# Designing a Minibinder for a Phage Integrase Domain

The target was the phage integrase, N-terminal SAM-like domain protein from Mycobacteriales.

Target sequence: MMTVRVQRVDEGYRLGGDWEGLDSANAFLTHLAGRGFSAATVRAYAFDVANLARFLTERDVTLSEVQAPLVFDWIDWQGVRRTGRPQPGSAAASTVNRRVAAVRALFEYLAMTGRRGNNPVPSPRRGQGCAARSAAC

Starting minibinder: GLEEVFALADRLGIPDAFFDSVDNHLLRHGDLRAALDLAAAELSPEERAAFLAHRPEFERVFRRFYYGTDEEEQ

Co-folded model of the target and the binder:
Amino acid sequence: MMTVRVQRVDEGYRLGGDWEGLDSANAFLTHLAGRGFSAATVRAYAFDVANLARFLTERDVTLSEVQAPLVFDWIDWQGVRRTGRPQPGSAAASTVNRRVAAVRALFEYLAMTGRRGNNPVPSPRRGQGCAARSAAC
Amino acid sequence: GLEEVFALADRLGIPDAFFDSVDNHLLRHGDLRAALDLAAAELSPEERAAFLAHRPEFERVFRRFYYGTDEEEQ
């Protein structure tokens, strides 16, 4: 039984279980619902954050301790678990990119509300050049 | 994608806990078919019957979500 799970509530979706980041994640999910994000979007983001929570728990890293190298490790963790993948590359990358977007939004919220100092998730910036090898611009 | 998974599960009364279980089993075993079967074993009898009646569709929508395609071995 996993320690983090998604729960449907009157106000949308939240995470339940036993994880140190629950309060921060649930504040984020409540924020999305309050801004009028669709129930489907909030639900999807809840599952993506739960996935991150399982990864962080496995590595014994708190939400506030996440840095960019760990985010890349999390991305790689998603990729290597994809057995039976019929087409290498782009399809898997697009699925991972959707999860990265959810997690980026979480960390932006945490930075905006003062729960941490910065957003550790890389931004795909074209004008910055090819700063990230995996993004390739 | 994920909206397809949600729509199918909601229509059949499959709880959100099923998706959590699929995700967890997939991470541990790396085989989507096995993850679906293990997660389905955790459902109530009514929920499991509904899942089994639509298992091919569940496999396709989850495959699209995780891998961006509904092909398994192609």

Every structure and outcome described here was predicted, and none was measured.

## The acidic patch on helix 2 and the binder's ends

Given D20E, the first variant was expected to bind about as well as the starting design, which remained the working design. On binder helix 2, Asp20 had hydrogen-bonded to the backbone of target Val6. The longer glutamate kept that bond but lost contact with target Met2 and a salt bridge to target Arg54. New hydrogen bonds, including one from binder Asn24 to Arg54, may have compensated.

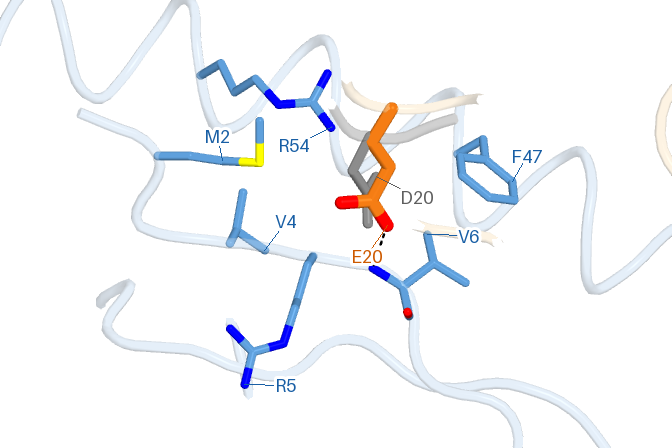
D20E, with the old side chain in gray, the new in orange, and target residues including Val6, Phe47 and Arg54 in blue. Only one of the repeated predictions is pictured each time, with dashes for its possible hydrogen bonds; only those that persist from model to model count as bonds in the text.

In step 2, the D16P variant's predicted grip was looser than before, and it was set aside. Asp16, also on helix 2, had paired with target Arg43 and rested against target Phe47. The variant could not be placed reliably, perhaps because proline removes the charge and constrains the backbone.

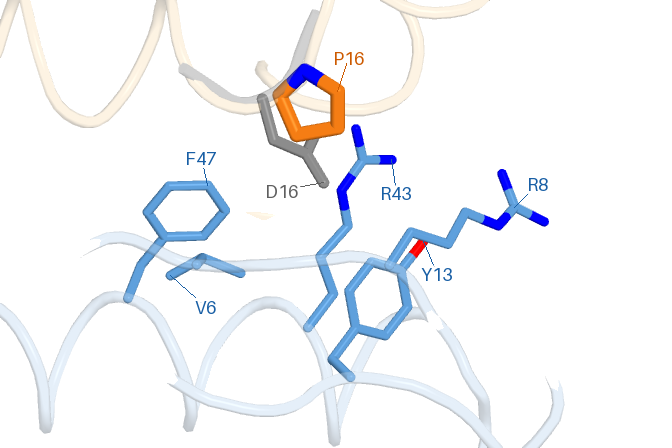
D16P laid onto the earlier design's pose, near target Val6, Arg43 and Phe47.

The computed consequence of Q74M in step 3 was roughly preserved binding, and the mutation was not kept. Although the pose shifted, neither glutamine nor methionine at the binder's C-terminus touched the target consistently.

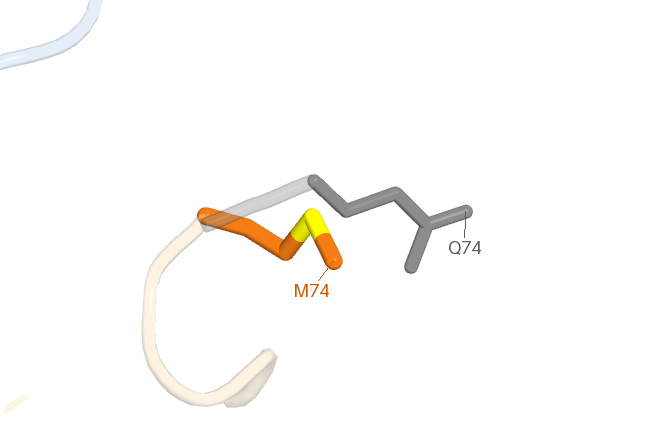
Q74M, with the old binder laid onto the new pose and no target residue close enough to draw.

Step 4 concerned L2W, D16V and E71L: predicted binding worsened, and all were dropped. Leu2 on helix 1 had touched target Ala44, while Glu71 in the binder's tail had no steady partner. No dependable complex emerged. Tryptophan's bulk or the loss of binder Asp16's salt bridge could have been responsible, but the effects were not separated.

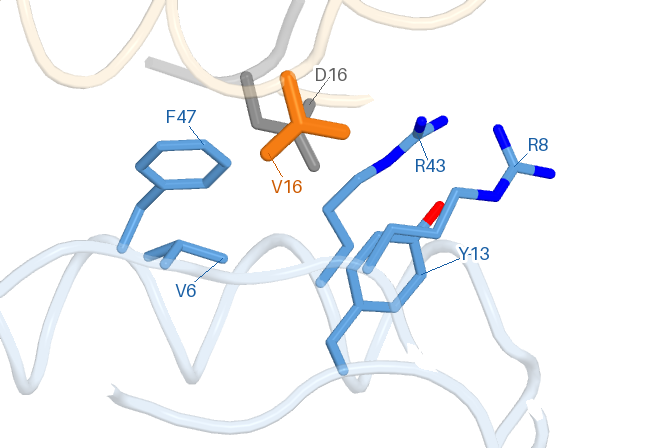
D16V, with target Val6, Arg8, Tyr13, Arg43 and Phe47.

In step 5, our model suggested that D20V, Y66L and Y67W together hindered recognition, so the working design stood. On helix 4, Tyr66 had only grazed the target and Tyr67 had leaned on target Arg82. Valine could not supply the polar side-chain contacts of binder Asp20, a plausible cost, though the variant's uncertain placement left the cause open.

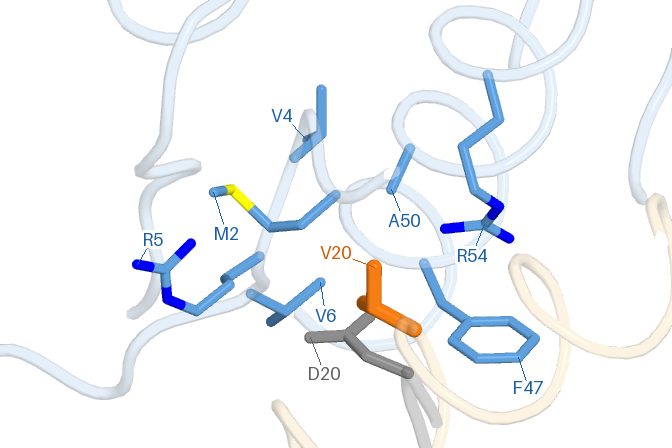
D20V, with target residues including Arg5, Val6, Phe47 and Arg54.

## Helix 2 along target Trp77, Arg54 and Phe47

When L27S was applied in step 6, binding was predicted to strengthen greatly, and this became the working design. Leucine and serine both lay against target Trp77, but elsewhere binder Asp20 gained packing against target Val6, and binder Asn24 against target Arg54. Removing a bulky, branched side chain may have let helix 2 settle more favorably.

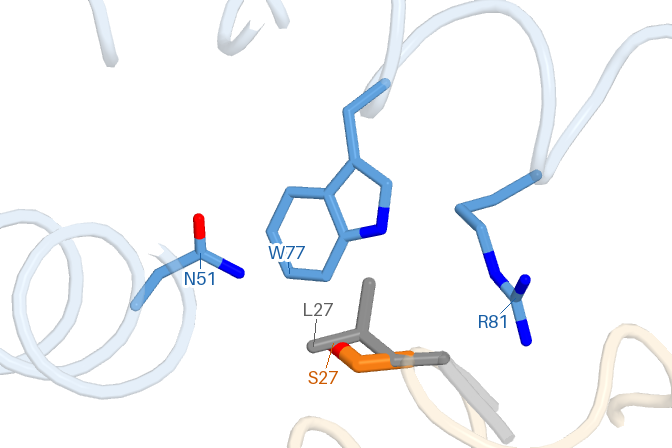
L27S, with target Asn51, Trp77 and Arg81.

Given D20T in step 7, the variant was expected to fall far short of the working design and was discarded. Threonine still touched target Arg5, Val6 and Phe47, but the hydrogen bond to the Val6 backbone disappeared and the binder shifted. A new salt bridge from binder Asp10 to target Arg8 did not rescue it. Since glutamate had kept the hydrogen bond and been tolerated, position 20 appeared to favor a carboxylate.

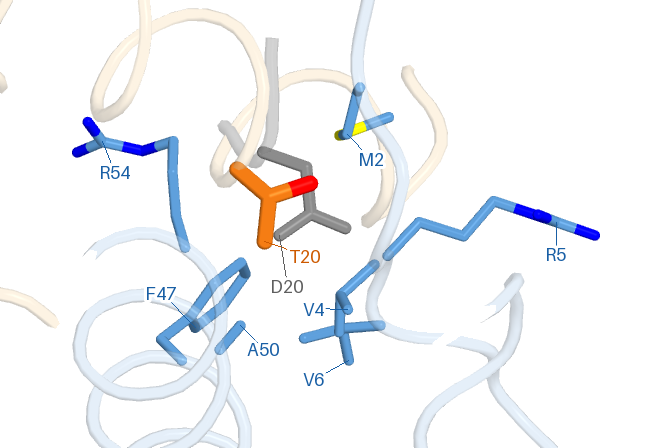
D20T, with target residues including Arg5, Val6 and Phe47.

Step 8 combined F19M, L26M and H29Q, all on helix 2. The modelled grip was tighter than before, and all three were carried forward. Binder Phe19 had pressed against target Phe47, whereas methionine only brushed it and target Arg43. Binder position 26 still lacked a steady partner, and Gln29 just reached target Arg82. The pose shifted, bringing Phe47 against binder Leu2 and Asp23 in place of Asp16 and Asp20. That reseating may have helped, but no single mutation could be credited.

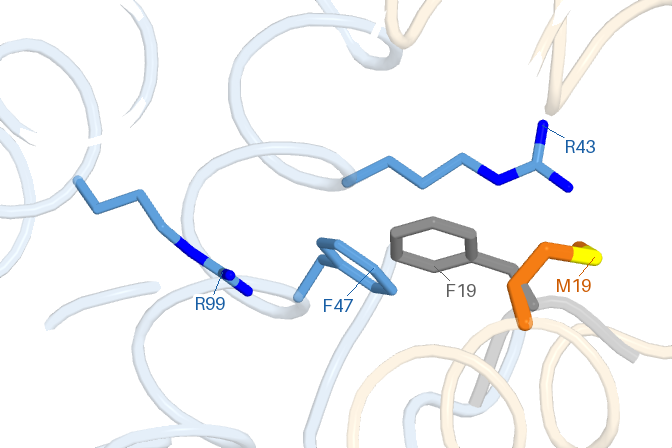
F19M, with target Arg43, Phe47 and Arg99.

The predicted consequence of N24K, S27E and Q29Y in step 9 was greatly weakened binding, and none was retained. Binder Glu27 kept serine's contacts with target Asn51 and Trp77, adding a salt bridge to target Arg54 and a backbone hydrogen bond to target Arg81. However, binder positions 20 and 24 both lost target Met2, binder Arg28 lost its salt bridge to target Glu58, and binder Tyr29 found no lasting contact. These losses may have outweighed the added bonds.

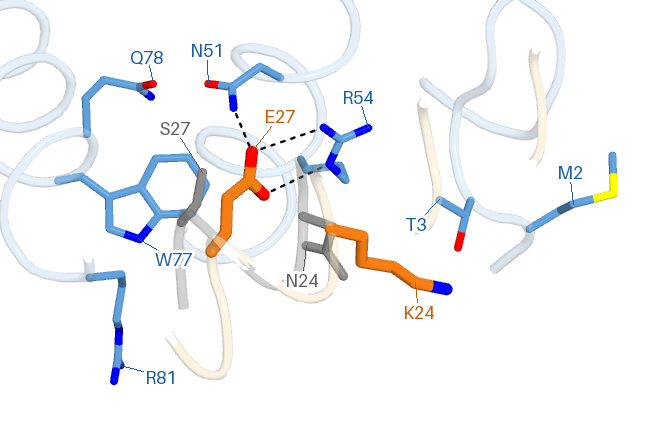
S27E and N24K, with target residues including Met2, Asn51, Arg54 and Trp77.

Step 10 brought D23S, R28Q and E73M: computed binding worsened sharply, and the set was rejected. Binder Asp23 had bridged target Arg54 and Arg99 while hydrogen-bonding to target Asn51, and binder Arg28 had paired with target Glu58. Glu73 in the binder's tail had no regular contact. The variant had no reliable binding position, plausibly because two charged anchors were neutralized at once.

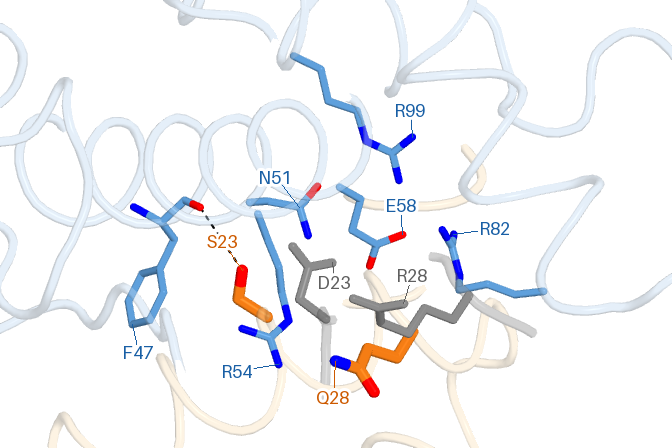
D23S and R28Q, with target residues including Asn51, Arg54, Glu58 and Arg99.

In step 11, our model suggested that S27M enhanced recognition, and it joined the working design. Methionine gave up serine's hydrogen bond to target Asn51 but lay across both Trp77 and Gln78 of the target. Binder Tyr67 also gained a backbone-to-backbone hydrogen bond with target Ala91. Hydrophobicity alone was an unlikely explanation, since leucine had fared much worse than serine in an earlier background. A flexible, unbranched chain may have fitted where a branched one sat poorly.

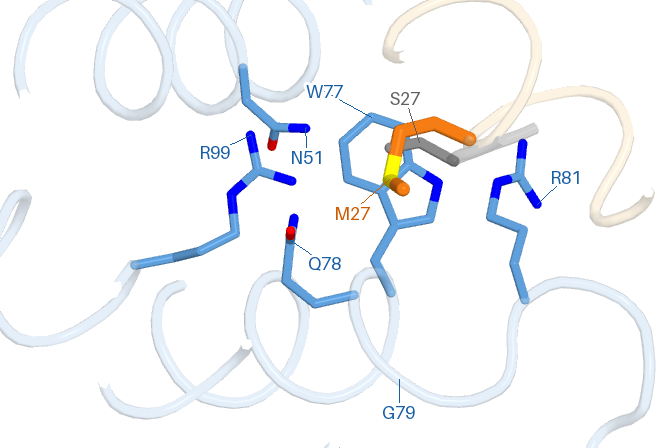
S27M, with target residues including Asn51, Trp77 and Gln78.

When D20K was applied in step 12, binding was expected to weaken severely, so aspartate stayed. In the working design, Asp20 touched target Met2, Arg5 and Val6, bonded to the Val6 backbone and paired with target Arg54. The lysine variant yielded no trustworthy arrangement, consistent with repulsion from those arginines.

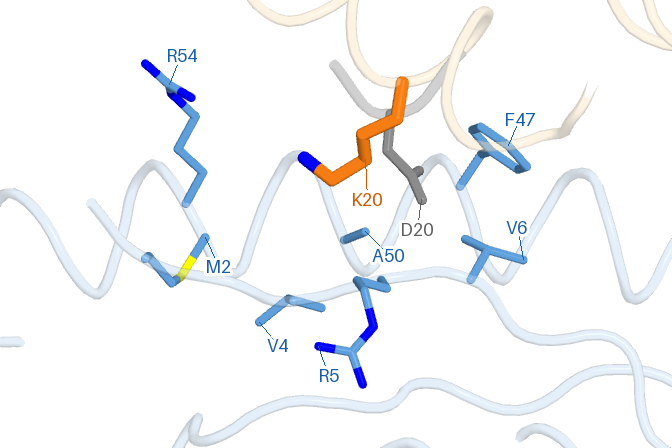
D20K, with target residues including Met2, Arg5, Val6 and Arg54.

## The helix 4 edge

Given Y67W in step 13, the variant was expected to roughly equal the working design and was not adopted. Tryptophan touched target Gly84, while the backbone bond to target Ala91 was lost, apparently an even exchange. This tolerance hinted that the other mutations had caused the decline in step 5, although the surrounding sequence had since changed.

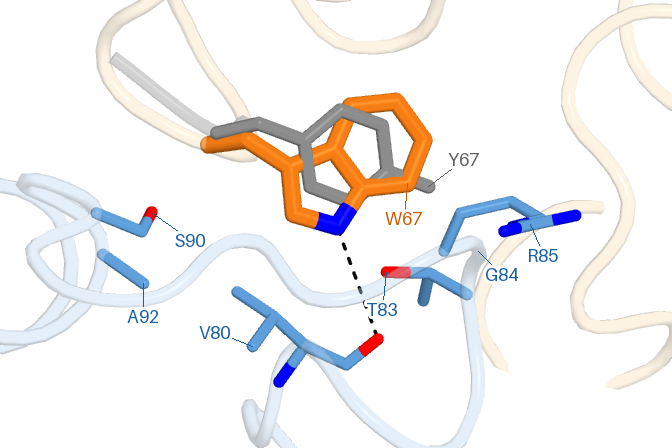
Y67W, with target residues including Thr83, Gly84 and Ala92.

## The flanks around target Arg43, Glu58 and Ala44

In step 14, the M19V variant's predicted grip was far looser, and methionine was retained. Valine sat against target Phe47, which methionine had only skimmed, yet binder Asp16 lost target Val6 and binder Asp20 lost target Arg5. Valine branches close to the backbone and suits helices less well, so it may have disturbed these neighbors on helix 2.

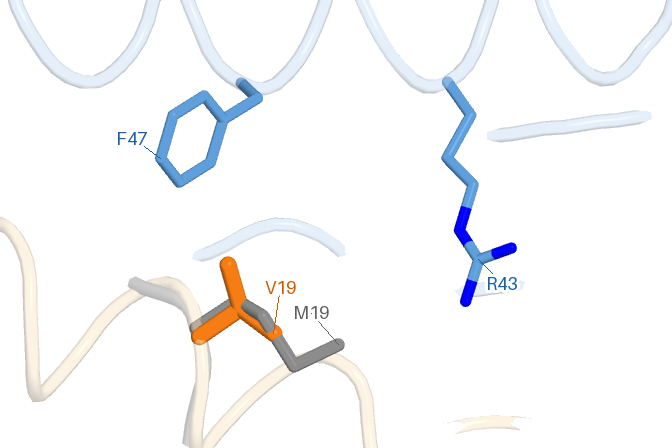
M19V, with target Arg43 and Phe47.

The modelled consequence of D16P, tried on the updated working design in step 15, was much weaker binding, and it was again discarded. Binder Asp16 had been touching target Val6 and pairing with target Arg43. As in step 2, the variant could not be positioned with confidence, and lost charge could not be distinguished from backbone strain.

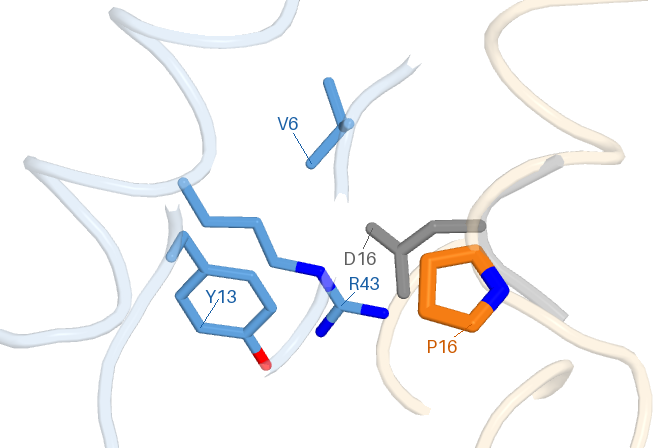
D16P laid onto the earlier design's pose, near target Val6, Tyr13 and Arg43.

Step 16 involved E3W, R28Y and R64N: predicted binding fell steeply, leaving the working design unchanged. Neither Glu3 on helix 1 nor Arg64 on helix 4 had engaged the target steadily, whereas binder Arg28 had paired with target Glu58. Losing that pair was a plausible cause, as in step 10, but the complex was uncertain and Arg28 was never mutated alone.

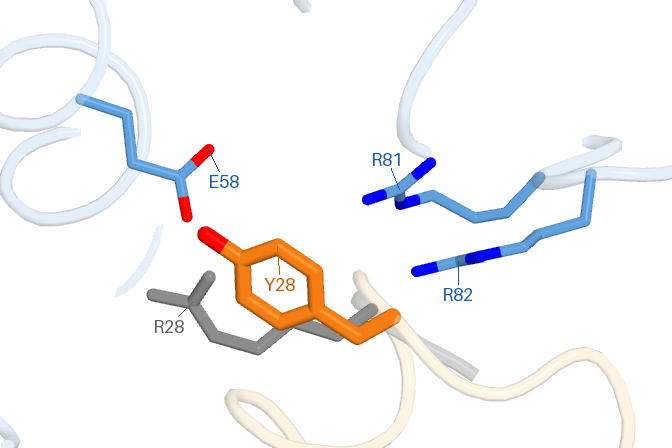
R28Y laid onto the earlier design's pose, near target Glu58, Arg81 and Arg82.

In step 17, our model suggested that M27R strongly hindered recognition, and it was not kept. Arginine stayed against target Trp77 and formed a salt bridge with target Glu58, but lost target Gln78. Although long and flexible like methionine, it brought positive charge near target Arg81 and Arg99, which may have cost more than the bridge returned.

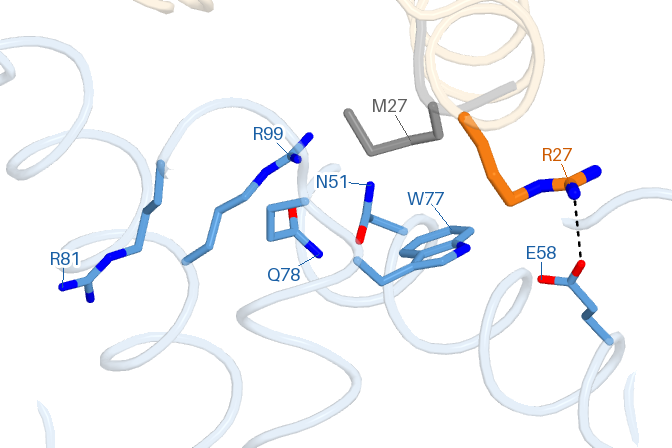
M27R, with target residues including Glu58, Trp77, Gln78 and Arg81.

When L2Q was applied in step 18, binding was predicted to weaken, so leucine stayed on helix 1. Glutamine kept contact with target Ala44 and hydrogen-bonded to target Arg98, but lost target Phe47. That ring also left binder Asp23 and Phe65 for Asp16, Met19 and Asp20, and binder Tyr67 lost its bond to target Ala91. Nonpolar packing seemed more useful here than the added hydrogen bond.

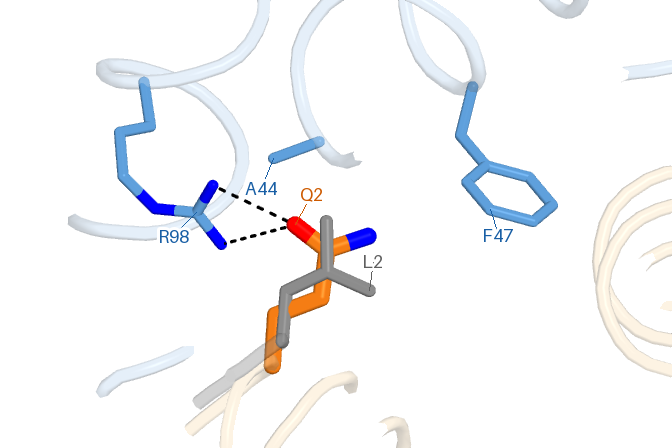
L2Q, with target Ala44, Phe47 and Arg98.

## The interface as a whole

The best design came from step 11 and was predicted to bind far better than the start, from which it differed by F19M, L26M, L27M and H29Q.

Final minibinder: GLEEVFALADRLGIPDAFMDSVDNHMMRQGDLRAALDLAAAELSPEERAAFLAHRPEFERVFRRFYYGTDEEEQ

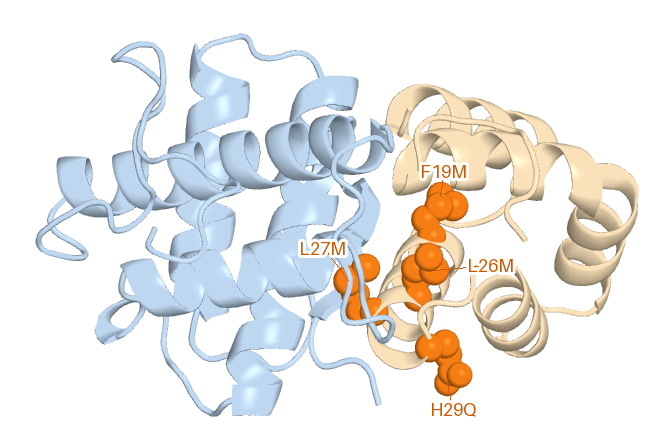
The final complex, with the target in pale blue, the binder in pale orange and side chains that differ from the start as orange spheres.

The predictions favored an acidic binder face against the target's arginines: Asp10 and Asp16 at target Arg43, Asp20 at target Arg54 and the Val6 backbone, and Asp23 at target Asn51, Arg54 and Arg99. The evidence was clearest at position 20, where glutamate was the only tolerated replacement among those tried. Binder Arg28 supplied the complementary charge for target Glu58.

The favored design also placed nonpolar Leu2, Phe6 and Phe65 around target Phe47, though only Leu2 was varied. Methionine was preferred at binder position 27, against target Trp77 and Gln78, and over valine at position 19. The binder's tail offered little, and position 67 accepted either tyrosine or tryptophan.

The predictions argued against proline at binder position 16, loss of the acid at 20, leucine or arginine at 27, and glutamine at 2. Combined mutations also cautioned against removing the charges at 23 and 28. A new salt bridge or hydrogen bond was no assurance of better predicted binding when established contacts were lost along with it.